User: The target is a hemerythrin domain-containing protein from Sphingomonas: MRIDRKMLGDQHGALEESARALGVVVDAPAPDLEALAKAKWQLGYRLAIHLAHEDQHVYPALKAHPNSRVAHLAGLFEREMGDRDQRFRDYLAIWSSNRVVAEWPAFVKETRLLLAALAQRIKLEEQELYPLIGQDTGR

The starting binder is this nanobody, numbered sequentially along its chain: QVQLVESGGGLVQAGGSLRLSCAASGITLDDALVAWYRQDPGKQRALVARIDYLGGTNYDDSVKGRFTISRDNAKNTVHLQMNSLKPEDTAVYYCNAREPGRGTDYWGQGTQVTVSS

Predicted structure:
């Protein structure tokens, strides 16, 4: 199974775009419910695709890598990311549209925490996980 | 619970050698990105040498050919062999480590290296 570094980078770019859009909405002085629904849905959709792609393609390929060191490191990374993935899934499930309206200040706070965690995840993936991928497997 | 302890610093004449060691507990250095940084008074820490998860090394241009970073996995230790030392190598040297997928750097307390002319 071949991992596509360009597609992963494009997914990260799309995630960063969606994160920025949601950030603008939660930084506004008052809720804009239409803008919020669009931004939150888009982030949730793109995040779900990215996480599923990593779980179904990236981690299995790296863990099956003929270099046992790459496979070992991928397993360590996957374990660390699993705890972070649950936080993202909880956020998406907890913050329905009705709750967002009822609890706007709490939603803003949790959204800012989520966006910071997403930015850190992207950085760690680009700096530590993705360099393990195929075309660099000789070292 | 993670601790990094540097040792091996001291006073040495120009042209001499020192071997710095970074011994770890609470973290497996073989699984970590490990680096040596230096800090001059009033300045930010600067990268000197790094050894990545796959054993690849990277050096600041000013130390290439003179310094060598290496792992001793049996002792959970990383070394910096410093040869042909110059007065401008005088600094506090810090060990830094990061585990895969973690966003937190761990630092030692540093060891002084002083090179006299």

All the structures and outcomes here come from a structure prediction model rather than from measurement, so real binding may differ.

Tell me whether L54V, in the binder's CDR2, affects binding to the target.

Advisor: It seems to: predicted binding weakens. Valine is shorter than leucine and branches closer to the backbone, but neither version is placed reliably on the target, so the comparison is uncertain and contacts cannot explain it. The starting design remains the running best.

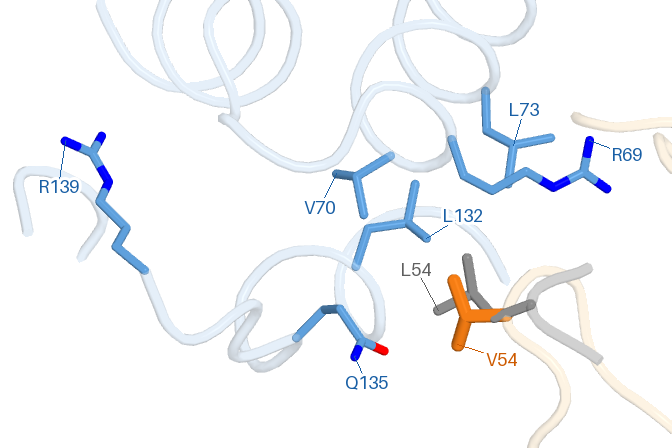
L54V with the old side chain in gray, the new one in orange and target residues in blue, including Val70, Leu73 and Leu132. In every panel, a dashed line is a polar contact in that particular model; only those that persist from model to model count as bonds in the text.

User: Is the effect of P100F, in CDR3, positive, negative or null for affinity?

Advisor: Strongly positive, by prediction. With Pro100 the binder has no dependable placement, whereas Phe100 settles against the target's Leu73, Phe77, Glu128 and Leu132. A large aromatic ring probably gives the loop an anchor on this mostly hydrophobic patch, and removing proline may also free the backbone. This mutant becomes the running best.

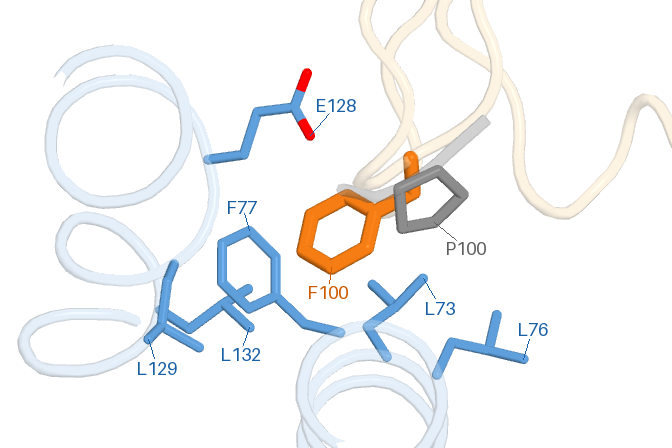
P100F with target residues Leu73, Phe77, Glu128 and Leu132.

User: Say we engineer R102G into CDR3. Gain, loss or no real change in binding?

Advisor: A predicted loss. The binder's Arg102 forms a salt bridge with the target's Glu80, while glycine only grazes the target's Leu124 and Glu128. Losing the charge pair is a likely cause, so Arg102 stays.

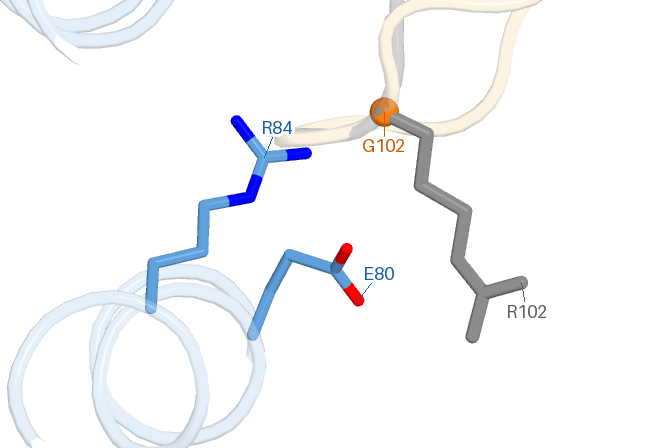
R102G with target residues Glu80 and Arg84.

User: Is D31Y, in CDR1, expected to be affinity-enhancing or affinity-reducing?

Advisor: It is expected to be sharply reducing. The binder's Asp31 makes a salt bridge to the target's Arg69, hydrogen-bonds to its His72 and rests against its Leu76. Tyrosine lies against all of these and Leu73 too, but makes neither polar bond. Extra surface contact apparently cannot replace them, and Asp31 is kept.

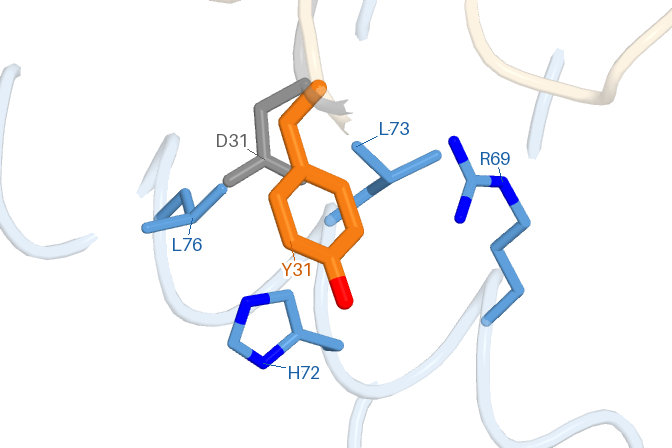
D31Y with target residues Arg69, His72, Leu73 and Leu76.

User: If R102L is made, does binding to the target suffer?

Advisor: Yes, binding is predicted to suffer. Leucine still reaches the target's Glu80, but it cannot form arginine's salt bridge. Together with the glycine mutant, this suggests that the position needs a positive charge as well as reach. The running best is unchanged.

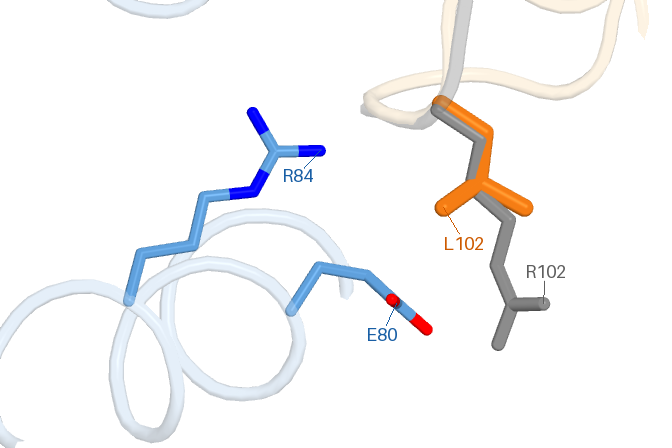
R102L with target residues Glu80 and Arg84.

User: Predict the consequence of Y53W, in CDR2, for target engagement.

Advisor: Probably stronger engagement. Tyrosine and tryptophan both make a backbone hydrogen bond with the target's Arg69 and lean on its Leu73. Tyrosine's hydrogen bond to the target's Glu128 gives way to packing against that residue, so the broader ring seems to be worth more than the hydroxyl. Trp53 joins Phe100 in the running best.

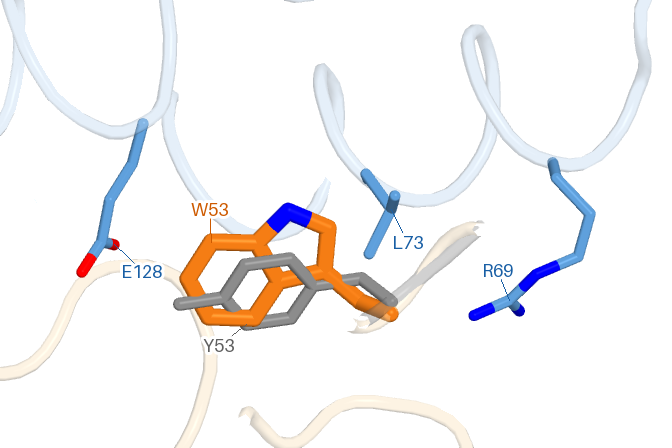
Y53W with target residues Arg69, Leu73 and Glu128.

User: Tell me whether G101A, in CDR3, affects how the binder binds.

Advisor: It appears to: modelled binding improves. Alanine preserves glycine's backbone hydrogen bond with the target's Glu128 and adds contact with its Phe77 and Glu80. The methyl group plausibly fills a small gap, and it may steady the loop as well. Ala101 is carried forward with Trp53 and Phe100.

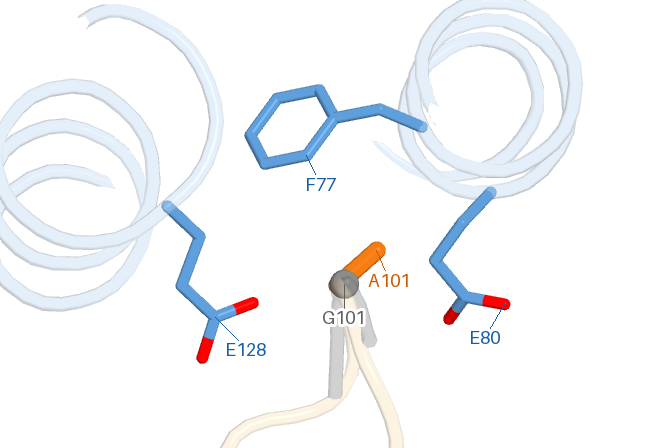
G101A with target residues Phe77, Glu80 and Glu128.

User: Is the effect of D31S on affinity positive, negative or null?

Advisor: Negative, in the prediction. Serine gives up aspartate's salt bridge to the target's Arg69 and its hydrogen bond to His72, and only brushes Arg69, Leu73 and Leu76. It is polar, but probably too short and lacking the charge to do the same job. Asp31 stays.

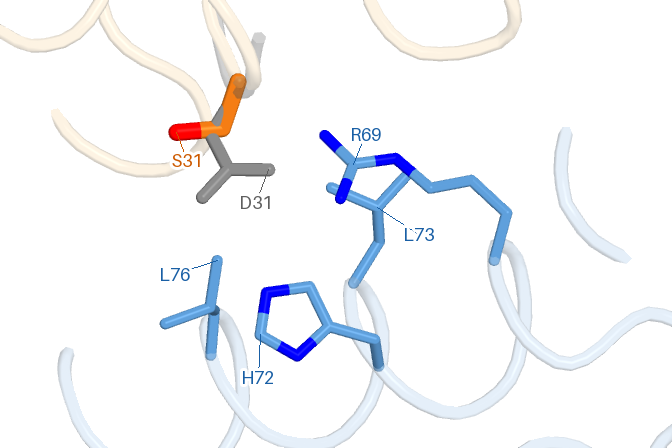
D31S with target residues Arg69, His72, Leu73 and Leu76.

User: Suppose we put F100L into the binder. Gain, loss or no real change?

Advisor: A large predicted loss. In the running best, Phe100 sits against the target's Leu73, Phe77 and Glu128. Leucine touches these and Leu76 besides, and the binder's Ala101 gains a backbone hydrogen bond with the target's Arg84, so the contacts alone don't explain the drop. A flat aromatic ring may simply fit this patch more closely. Phe100 is retained.

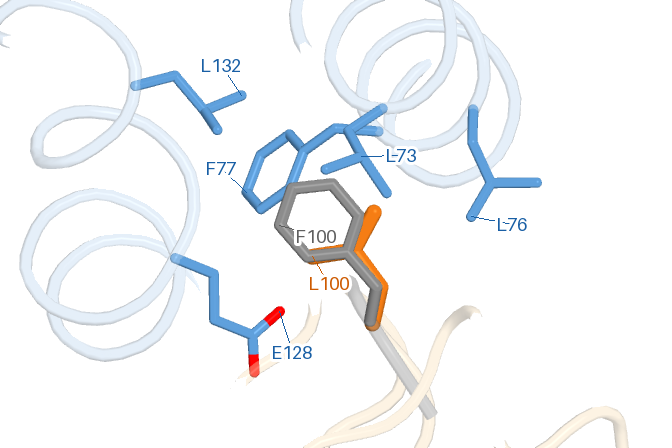
F100L with target residues Leu73, Leu76, Phe77 and Glu128.

User: Should we expect L54M to enhance or reduce affinity?

Advisor: It is expected to do neither. The binder's Leu54 contacts the target's Leu73 and Gln135, and the longer, more flexible methionine extends that to Arg69, Val70 and Leu132. Both hydrophobic side chains seem to suit the site, with no clear benefit from the wider reach. The running best keeps Leu54.

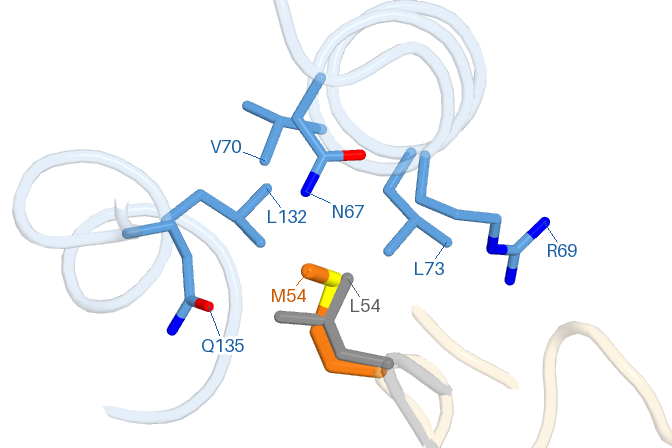
L54M with target residues Arg69, Val70, Leu73, Leu132 and Gln135.

User: Would binding suffer with D31H?

Advisor: Yes, the prediction is that it would. Histidine keeps the hydrogen bond to the target's His72 and the contact with its Leu76, but loses the salt bridge to Arg69. Tyrosine and serine lose that bridge too, which points to the negative charge as the important feature. Asp31 remains.

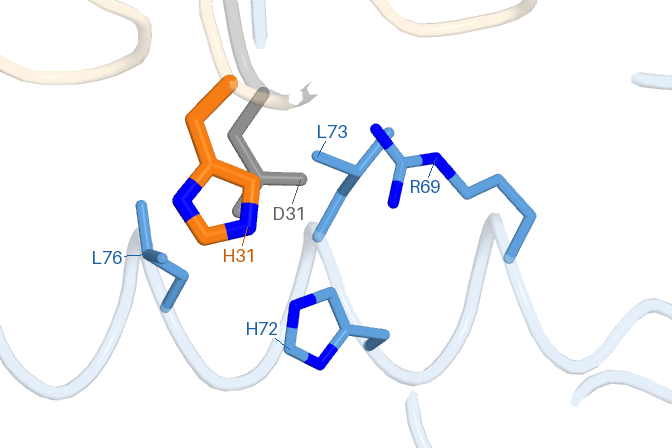
D31H with target residues Arg69, His72 and Leu76.

User: What do you predict W53I does to target engagement?

Advisor: Probably much weaker engagement. Isoleucine retains the backbone hydrogen bond with the target's Arg69 and the contact with Leu73, but no longer reaches Glu128. Both tyrosine and tryptophan span that distance, so the position seems to need a large ring and not just a hydrophobic group. Trp53 is kept.

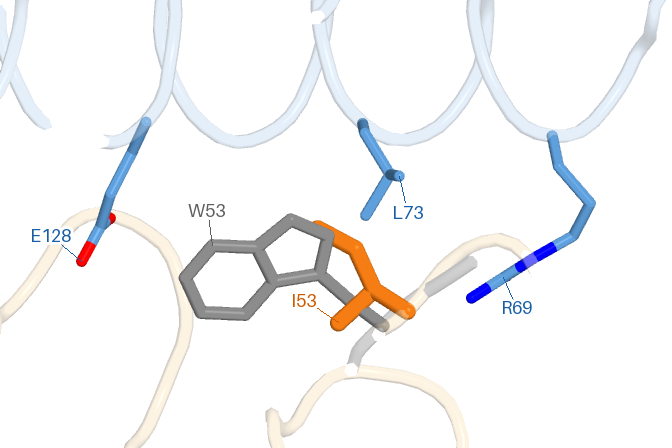
W53I with target residues Arg69, Leu73 and Glu128.

User: Tell me whether R102G affects binding now that the running best carries Trp53 and Ala101.

Advisor: It seems to: predicted binding weakens greatly, more than it does in the earlier background. Here Arg102 both lies against the target's Glu80 and forms the salt bridge with it, while glycine is left with a glancing contact to the target's Arg84. The arginine may have more to lose now that it is better seated, and it stays.

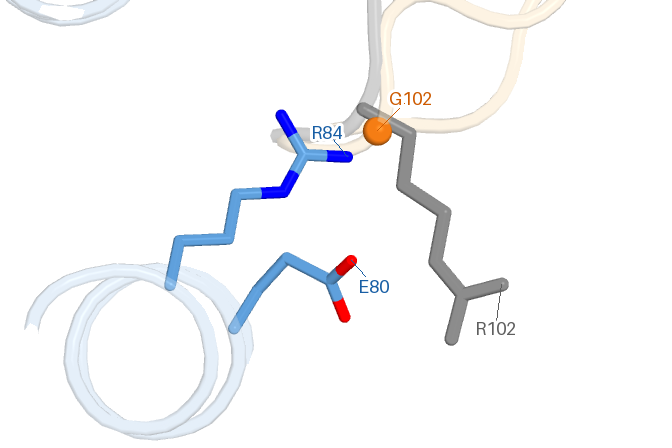
R102G with target residues Glu80 and Arg84.

User: Is L54S positive, negative or null for affinity?

Advisor: Negative, as computed. Serine loses leucine's contacts with the target's Leu73 and Gln135 and instead touches Thr137, near the end of the target chain. A small polar group probably leaves the hydrophobic surface around Leu73 less well covered. The running best does not change.

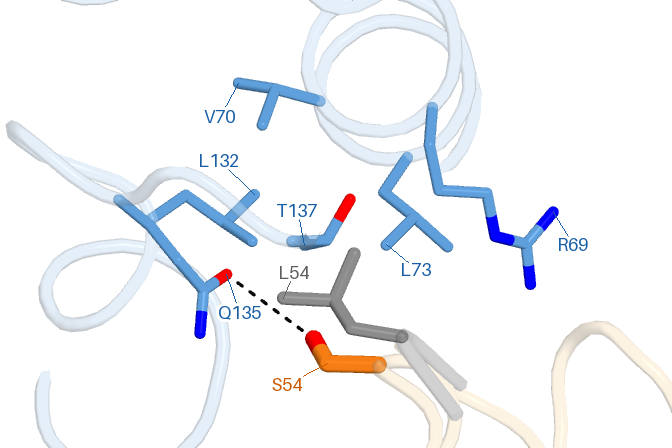
L54S with target residues Leu73, Gln135 and Thr137.

User: Say the substitution is L54R. Gain, loss or no real change?

Advisor: A large loss is predicted. Arginine also leaves the target's Leu73 and Gln135, lying against Leu132 and Thr137 with no salt bridge. Methionine shows that a long side chain is tolerated, so the likelier problem is an unpaired charge beside hydrophobic residues. Leu54 stays.

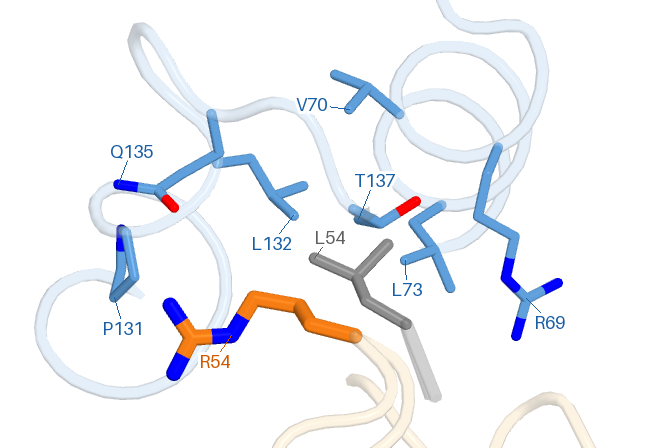
L54R with target residues Leu73, Leu132, Gln135 and Thr137.

User: Is D30S, in CDR1, expected to be enhancing or reducing?

Advisor: Neither: expected affinity is about the same. The binder's Asp30 has both a salt bridge and a backbone hydrogen bond with the target's Arg69, and serine keeps only the latter. This bridge may be dispensable because the binder's neighboring Asp31 can still pair with the same arginine. With nothing gained, Asp30 is kept.

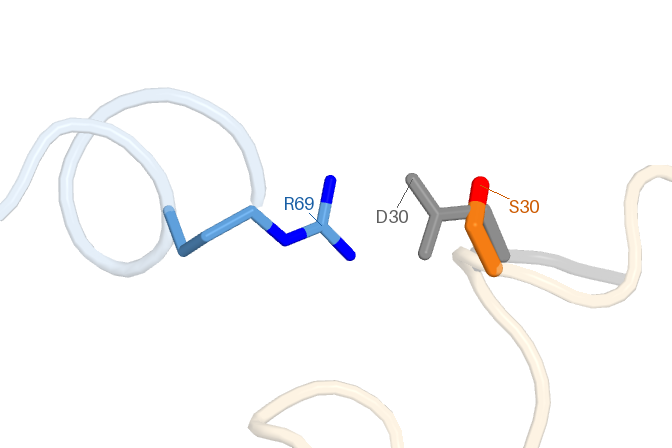
D30S with target residue Arg69.

User: If we make F100I, does binding suffer?

Advisor: Yes, modelled binding suffers, though less than with leucine. Isoleucine keeps contact with the target's Leu73 and Phe77, adds Leu76 and loses Glu128, while the binder's Ala101 again gains a backbone hydrogen bond with the target's Arg84. Leucine keeps Glu128 and fares worse, so the missing ring is a better shared explanation than that lost contact. Phe100 remains.

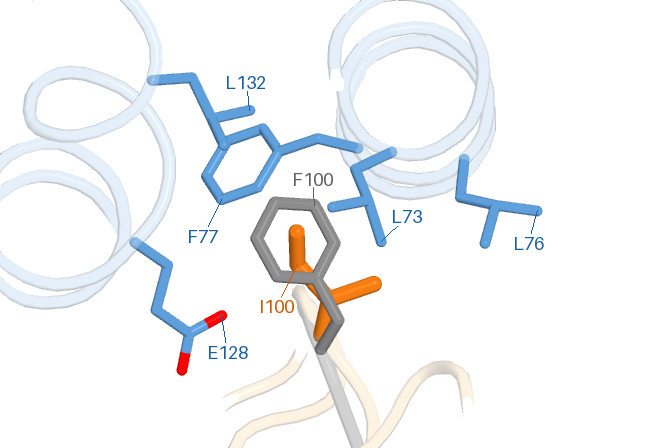
F100I with target residues Leu73, Leu76, Phe77 and Glu128.

User: Predict what A101F means for target engagement.

Advisor: Probably far weaker engagement. Alanine fits against the target's Phe77 and Glu80 and makes a backbone hydrogen bond with Glu128, but with phenylalanine the binder can no longer be placed reliably. There are no trustworthy new contacts to read, though a space that suits a methyl group may well be too tight for a ring. Ala101 stays.

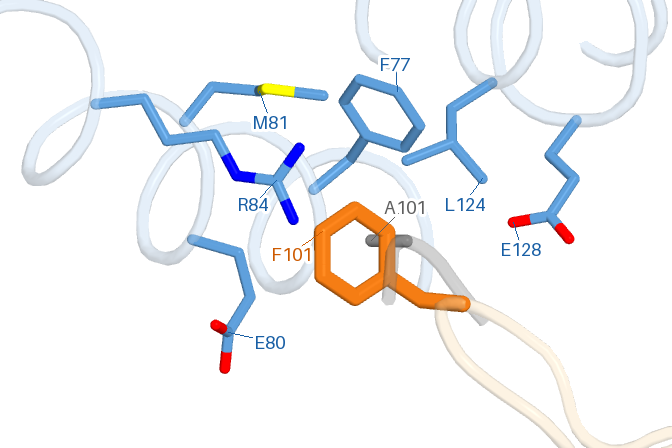
A101F with target residues Phe77, Glu80, Met81 and Glu128.

User: Which design is best overall, and what does this target want from a binder?

Advisor: The best design carries Y53W, P100F and G101A. It is predicted to bind far better than the starting nanobody, and its interface is modelled with confidence.

Its sequence is: QVQLVESGGGLVQAGGSLRLSCAASGITLDDALVAWYRQDPGKQRALVARIDWLGGTNYDDSVKGRFTISRDNAKNTVHLQMNSLKPEDTAVYYCNAREFARGTDYWGQGTQVTVSS

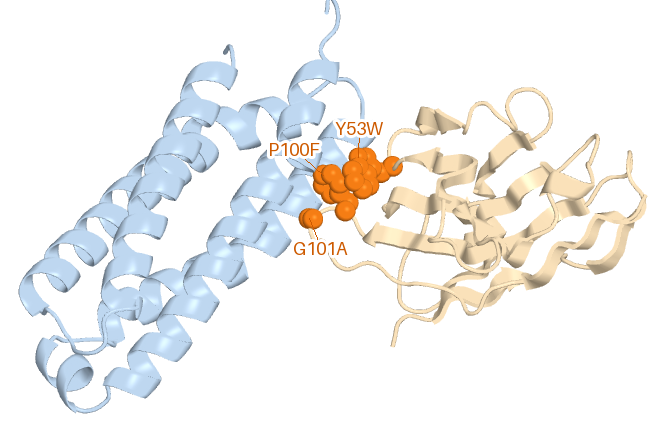
The whole final complex, with the target in pale blue, the binder in pale orange and the side chains that differ from the start as orange spheres.

The predictions favor covering the target's helical surface around Leu73, Phe77 and Glu128 with aromatic rings: phenylalanine at binder position 100 and tryptophan at 53. Beside them, binder position 101 does best with alanine, small enough to fit against the target's Phe77 and Glu80. Binder position 54 suits a hydrophobic side chain that reaches the target's Leu73, either leucine or methionine.

They also favor charge pairs flanking that core, with the binder's Asp31 meeting the target's Arg69 and the binder's Arg102 meeting the target's Glu80. Binder position 30 is more forgiving, since serine keeps its backbone hydrogen bond and does about as well as aspartate.

The changes to avoid in the binder, on these predictions, are aliphatic replacements for the rings at 53 and 100, bulk at 101, a small polar or positively charged residue at 54, and loss of the charge at 31 or 102. Touching more of the target is not enough unless the side chain's shape and charge match the surface it meets.